The site on Cas2, a CRISPR-associated endoribonuclease from Methanopyrus kandleri, posed a problem of mixed chemistry: a binder had to accommodate arginine-rich helices, nonpolar patches and an N-terminal loop rich in glycine and proline. All structures and binding effects described here were calculated, and only experiments could confirm them.

Target sequence: MGVLGGPSPRLRLYVYDFKEPGGEAERRKLRELLESHGAFRLQYSTYALLAEPEVHARVLRRVVARVDFEEGDSLIVVPMCRRCLRVARWVDAEGVRGLRF

Starting minibinder: MSPKELKQARKARANYKEADRKFMKYNQEYLARKKKQGKASKAEDAKHEKLRKDQQNAWLEYEKFMPPAYFSEEGIRNSTREDNRYLGLPEDQ

Predicted starting complex, target first:
Amino acid sequence: MGVLGGPSPRLRLYVYDFKEPGGEAERRKLRELLESHGAFRLQYSTYALLAEPEVHARVLRRVVARVDFEEGDSLIVVPMCRRCLRVARWVDAEGVRGLRF
Amino acid sequence: MSPKELKQARKARANYKEADRKFMKYNQEYLARKKKQGKASKAEDAKHEKLRKDQQNAWLEYEKFMPPAYFSEEGIRNSTREDNRYLGLPEDQ
Repeated sequence: MGVLGGPSPRLRLYVYDFKEPGGEAERRKLRELLESHGAFRLQYSTYALLAEPEVHARVLRRVVARVDFEEGDSLIVVPMCRRCLRVARWVDAEGVRGLRF
Repeated sequence: MSPKELKQARKARANYKEADRKFMKYNQEYLARKKKQGKASKAEDAKHEKLRKDQQNAWLEYEKFMPPAYFSEEGIRNSTREDNRYLGLPEDQ
């Protein structure tokens, strides 16, 4: 329960890796599921979802029900609070900066 | 939390809820059109991004009033129990 007596939204990263052949179909299922819940793509195979804990759990139950994981395939879900986000770094061709999305 | 801080927290939550509602409503319409047409217009992409940023910014303001869940053993335990309950897993897993 949040400080105001109801569920509070949580930011979590969904990071996946699916092997070929066959991985594209499973990646598409996962991307569509995440996007339909409002997830934002940070980079290839990484989504950020801002939602209450029950919604995150529902997404995971749907992943288990709908996405086929073969040997070597994975999904990692990483919680991100504001303090951790403040120190996160993004590195690309323009250099090093804070993570913003 | 002081009465002043509670008032600020309630306002931040209301702002987040409204931004979230607007984004989620448009997101559903946006994804449906994109699937049907194969691609969103430049204007549709811009509106989607604006509403997403509004939701994110409202969350950042609201999150300031939430206890840091992962910076104490109690916070970790509470978050783990909450998630396990929703997932149907044993409390201590």

Each variant was made from the working design, the best binder up to that point, and compared with it. All substitutions were in the binder.

R13E with F71E outperformed the starting design in silico. In a binder loop, Phe71 had rested against target Cys81 and Arg83, whereas Glu71 formed a salt bridge with Arg83. In helix 1, Glu13 gave up the arginine's hydrogen bond to the target Leu4 backbone. The new charge pair may have outweighed that loss, but the substitutions were not separated. Both were kept.

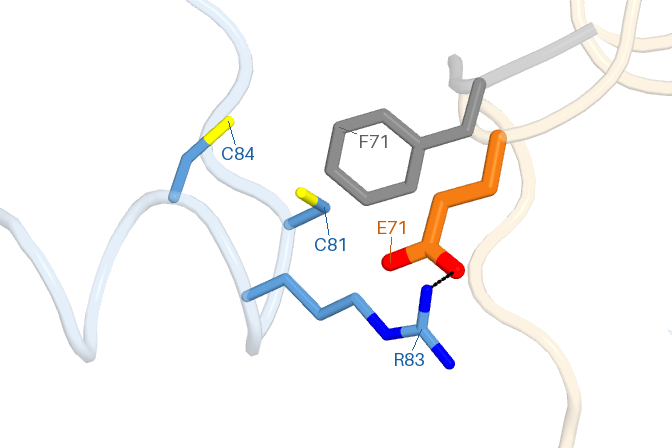
F71E is shown with the old side chain in gray, the new in orange, and target Cys81, Arg83 and Cys84 in blue. Dashes in these pictures mark polar contacts in a single prediction; a bond that most other predictions lack is treated as absent in the text.

A9L, E13R and M66Q together left the ranking about unchanged. Binder Leu9 and Arg13 reached target Leu4, while loop residue Gln66 replaced methionine's packing against target Val3 with hydrogen bonds to the Val3 backbone and Ser8. Contacts lost elsewhere may have offset these gains, and none of the three was adopted.

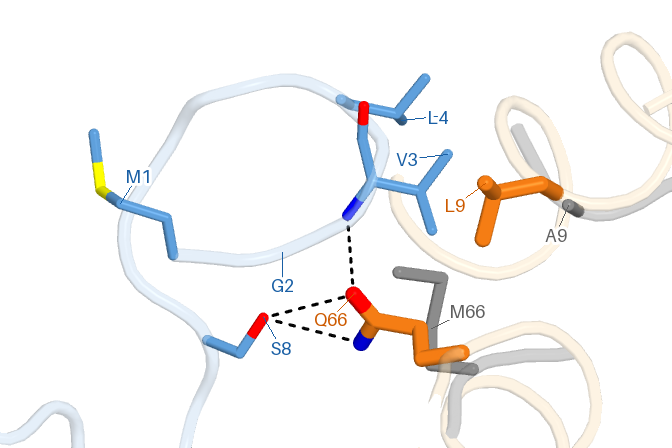
M66Q and A9L appear beside target Val3, Leu4 and Ser8.

R10E with P68N came out ahead in the prediction. Binder position 10, in helix 1, touched target Leu4 with either side chain. In the loop, Pro68 had lacked a steady partner, but Asn68 met target Cys81, and nearby binder Tyr70 gained a hydrogen bond to target Arg10. A better seated loop or less positive charge facing this basic site could have been responsible. Both substitutions were carried forward.

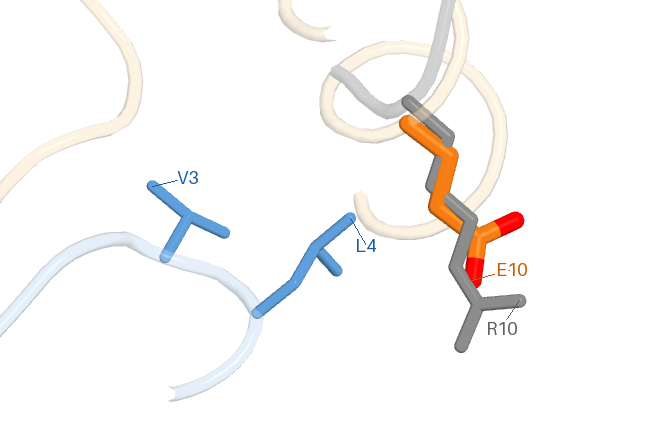
R10E is drawn with target Val3 and Leu4.

M66Q alone ranked level with the working design and was set aside. Methionine had leaned on target Val3, whereas the polar glutamine only grazed the N-terminal loop. A new hydrogen bond from binder Tyr62 to the Val3 backbone perhaps compensated.

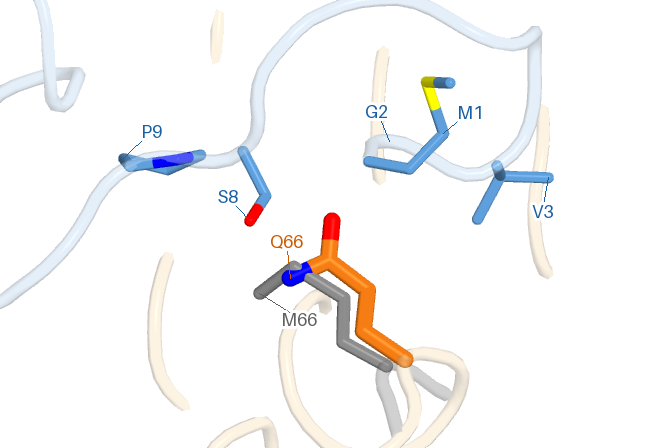
M66Q is shown near target Val3, Ser8 and Pro9.

K64Q made no appreciable difference to the prediction and was not retained. This helix 2 position lost its contact with target Arg82, suggesting that packing between the two positive side chains had contributed little.

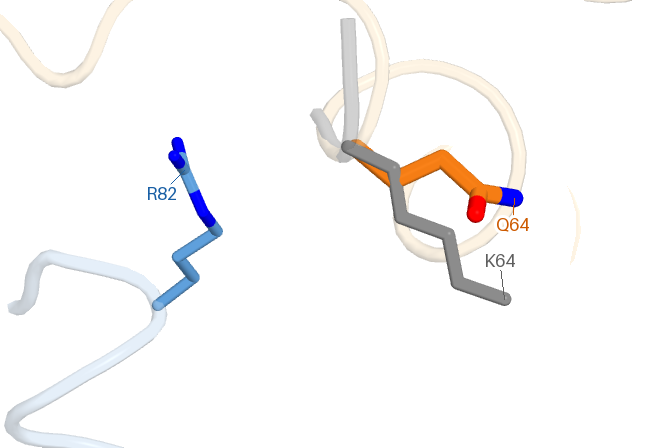
K64Q appears with target Arg82.

E71Y with E82W probably underperformed in silico. Binder Tyr71 lay against target Cys81 and Arg83, and Trp82, in helix 3, against target Pro53 and Glu54. The glutamates' salt bridges, to target Arg83 and Arg10 respectively, were gone, and the aromatic contacts may not have repaid that loss. Both glutamates stayed.

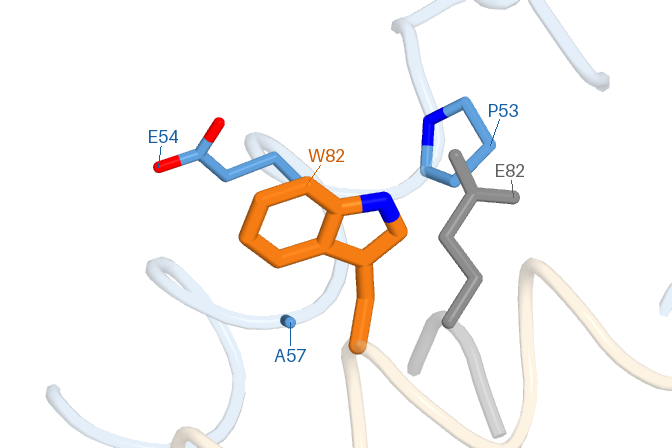
E82W is shown with target Pro53, Glu54 and Ala57, with the old binder superimposed on the new pose.

M24N with K53F ranked about the same, and neither was kept. The shorter Asn24 in helix 1 largely withdrew from target His37 and Gly38, and Phe53 in helix 2 lost lysine's hydrogen bond to the target Phe101 backbone. New hydrogen bonds to the backbone of target Gly2 and Ser36 may have balanced this.

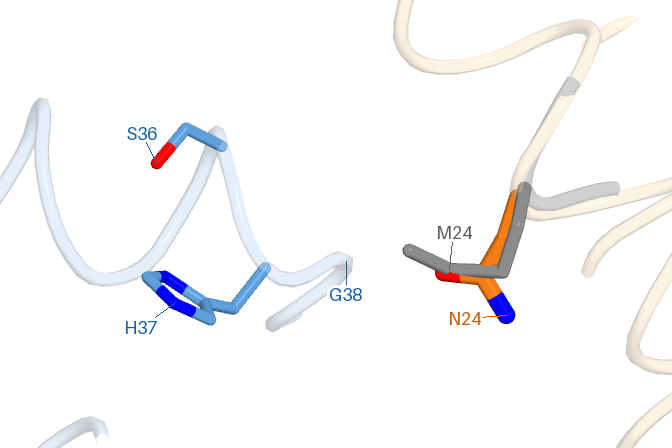
M24N is drawn beside target Ser36, His37 and Gly38.

E71D was essentially neutral in silico and was not adopted. The shorter aspartate preserved the salt bridge to target Arg83, which suggested that either acid could reach this partner.

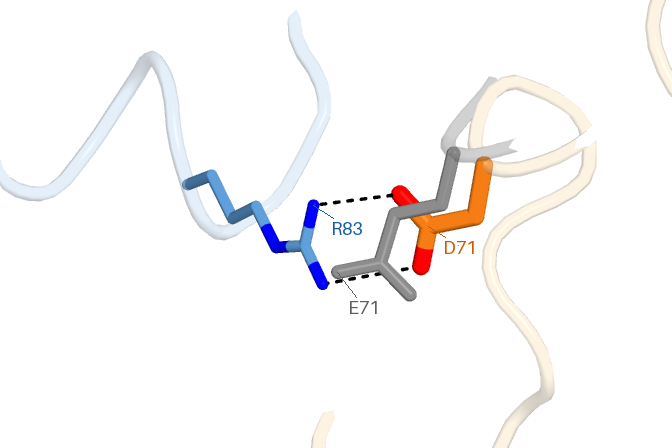
E71D is shown with target Arg83.

E13I with Y16F came out even with the working design, which was left as it was. In helix 1, Ile13 contacted target Leu4 as glutamate had, while Phe16 kept tyrosine's contacts with target Pro9 and Leu50 and added Pro7. Greater hydrophobicity here brought no evident benefit.

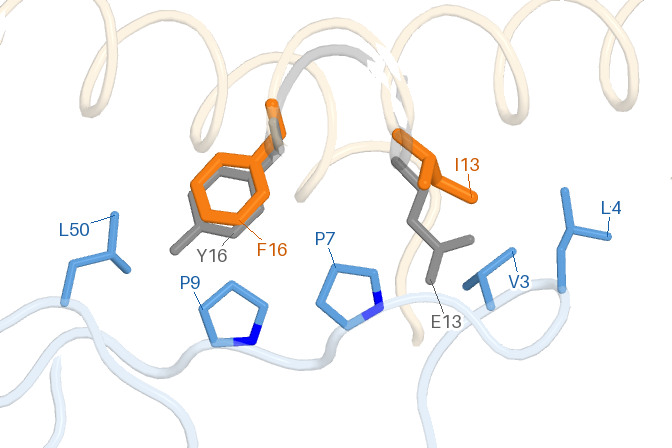
Y16F and E13I appear with target Leu4, Pro7, Pro9 and Leu50.

Q56F ranked slightly better and was retained. In helix 2, Gln56 had touched target Phe101 and hydrogen-bonded to its backbone. Phenylalanine gave up that bond but contacted both Leu85 and Phe101 of the target, so covering this nonpolar patch appeared to be worth a little more.

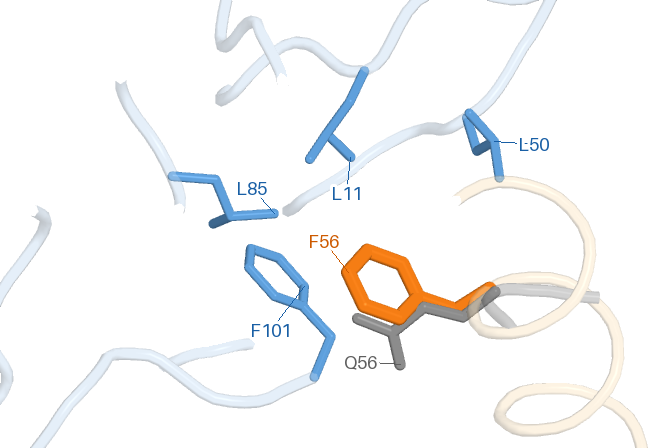
Q56F is drawn among target Leu11, Leu50, Leu85 and Phe101.

Y16F on its own scarcely moved the ranking, and tyrosine remained. Either ring sat against target Pro9 and Leu50, implying that the hydroxyl was dispensable.

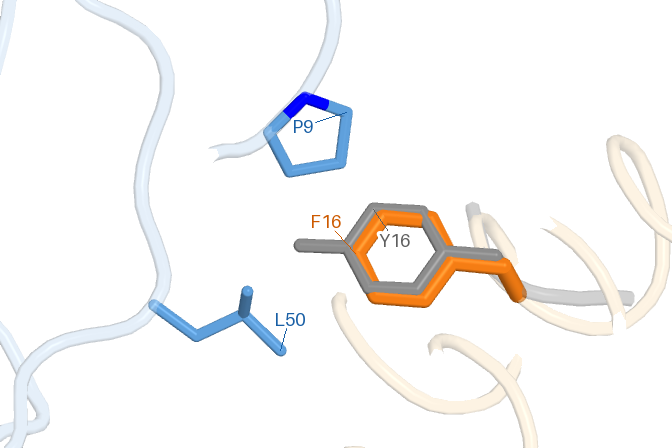
Y16F is shown beside target Pro9 and Leu50.

E63D, A69P and E82I jointly outperformed the working design in silico. Asp63 in helix 2 preserved the salt bridge to target Arg82. Loop residue Pro69 settled against target Arg10, which alanine had only brushed. Ile82 in helix 3 surrendered the salt bridge to that arginine, kept contact with target Pro53 and added Glu54. A stiffer loop and broader packing were plausible causes, though this variant singled out neither. All three were carried forward.

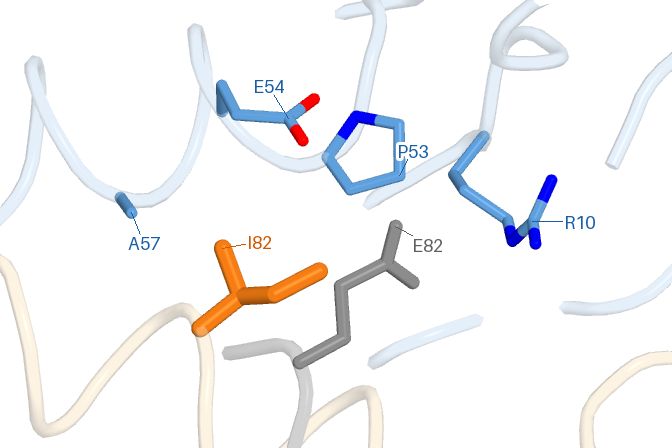
E82I appears with target Arg10, Pro53, Glu54 and Ala57.

N27Q ranked about level and was dropped. The longer amide in helix 1 kept the hydrogen bond to the target Glu35 backbone, added one to the Ala39 backbone and touched Gly38. These contacts did not explain the lack of gain.

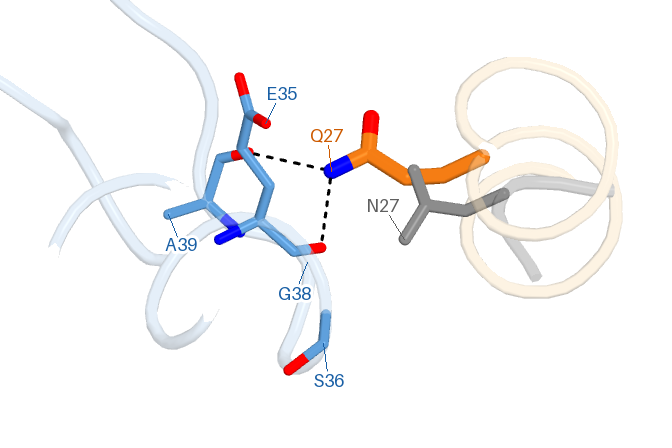
N27Q is drawn near target Glu35, Gly38 and Ala39.

E13R with F56Y produced no clear change in the prediction, and neither was retained. Binder position 13 contacted target Leu4 with either charge. Tyr56 stayed against target Phe101 but lost Leu85, while binder Lys17 gained a possibly compensating salt bridge to target Glu52.

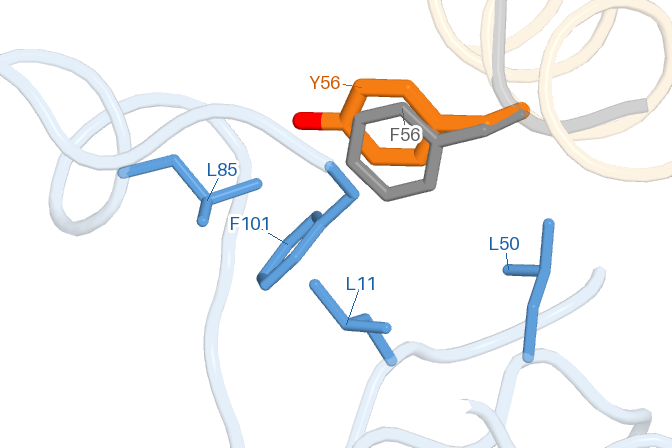
F56Y is shown with target Leu11, Leu50, Leu85 and Phe101.

M66Q, made in this later background, came out slightly ahead in the prediction and was kept. Methionine had contacted target Gly2, whereas glutamine merely skimmed the N-terminal loop. Binder Glu13 and Tyr16 gained contacts with target Pro7, so the benefit may have been indirect. The earlier neutral result suggested that it depended on context.

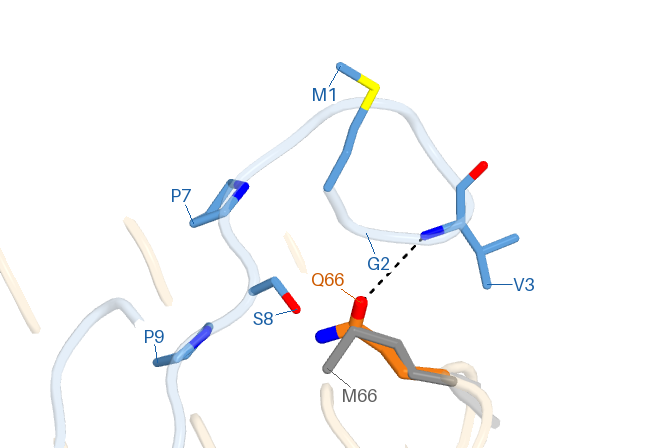
M66Q appears beside target Gly2, Val3, Pro7, Ser8 and Pro9.

The reversion I82E ranked about the same, so isoleucine stayed. Glutamate touched target Pro53 without recovering the salt bridge to target Arg10. This hinted that isoleucine alone had not driven the earlier gain from three substitutions.

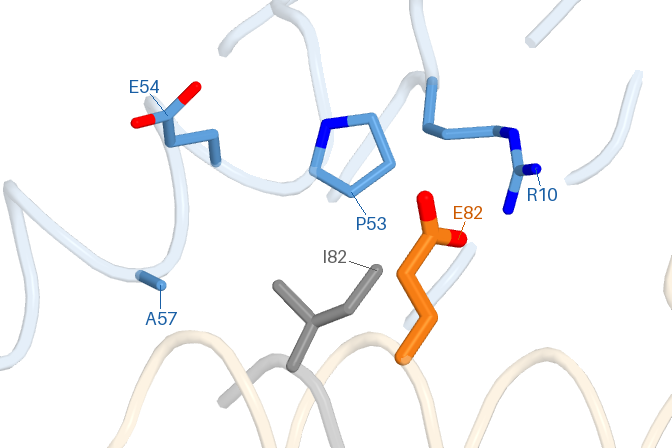
I82E is drawn with target Arg10, Pro53, Glu54 and Ala57.

Y86H roughly matched the working design in silico and was not adopted. In helix 3, histidine kept tyrosine's packing against target Ala57 and Arg58 and turned the Glu54 contact into a hydrogen bond, so either ring seemed acceptable.

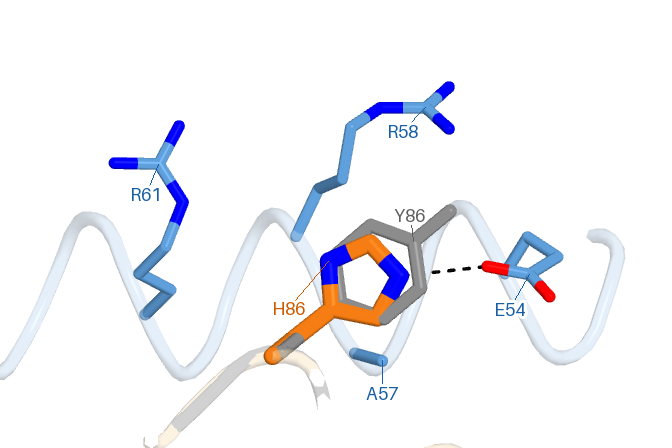
Y86H is shown near target Glu54, Ala57, Arg58 and Arg61.

The best design overall carried R10E, R13E, Q56F, E63D, M66Q, P68N, A69P, F71E and E82I. It ranked far better than the starting design, and its interface was predicted with confidence.

Final sequence: MSPKELKQAEKAEANYKEADRKFMKYNQEYLARKKKQGKASKAEDAKHEKLRKDQFNAWLEYDKFQPNPYESEEGIRNSTRIDNRYLGLPEDQ

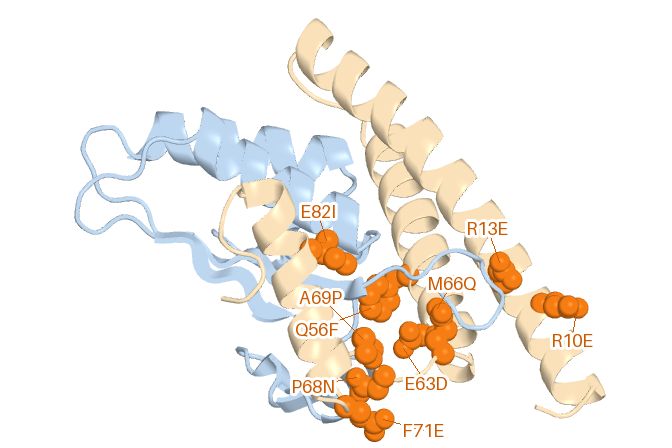
The whole final complex is shown with the target in pale blue, the binder in pale orange and the side chains that differ from the start as orange spheres.

Taken together, the predictions favored a binder with aromatic residues on the nonpolar patches and acids facing the arginines. Binder Phe56 covered target Leu11, Leu85 and Phe101, while Trp59, which was never varied, lay on target Pro9, Leu11 and Leu50. Tyrosine or phenylalanine served at binder position 16, against the target's N-terminal prolines, and tyrosine or histidine at 86. Binder Asp63, Glu71 and the unvaried Asp83 paired with target Arg82, Arg83 and Arg12 respectively, and either acid sufficed at 71. The binder loop of Asn68, Pro69 and Tyr70 fitted against target Cys81, Arg10 and Pro79, although its substitutions were favored only as parts of combinations.

The change to avoid, with some doubt, was replacing the salt-bridging acids at binder positions 71 and 82 together with large aromatics. The predictions gave no reward for added hydrophobicity at binder positions 13 and 16 or an extra hydrogen bond from 27, and they favored glutamine at 66 only slightly and only in the later background.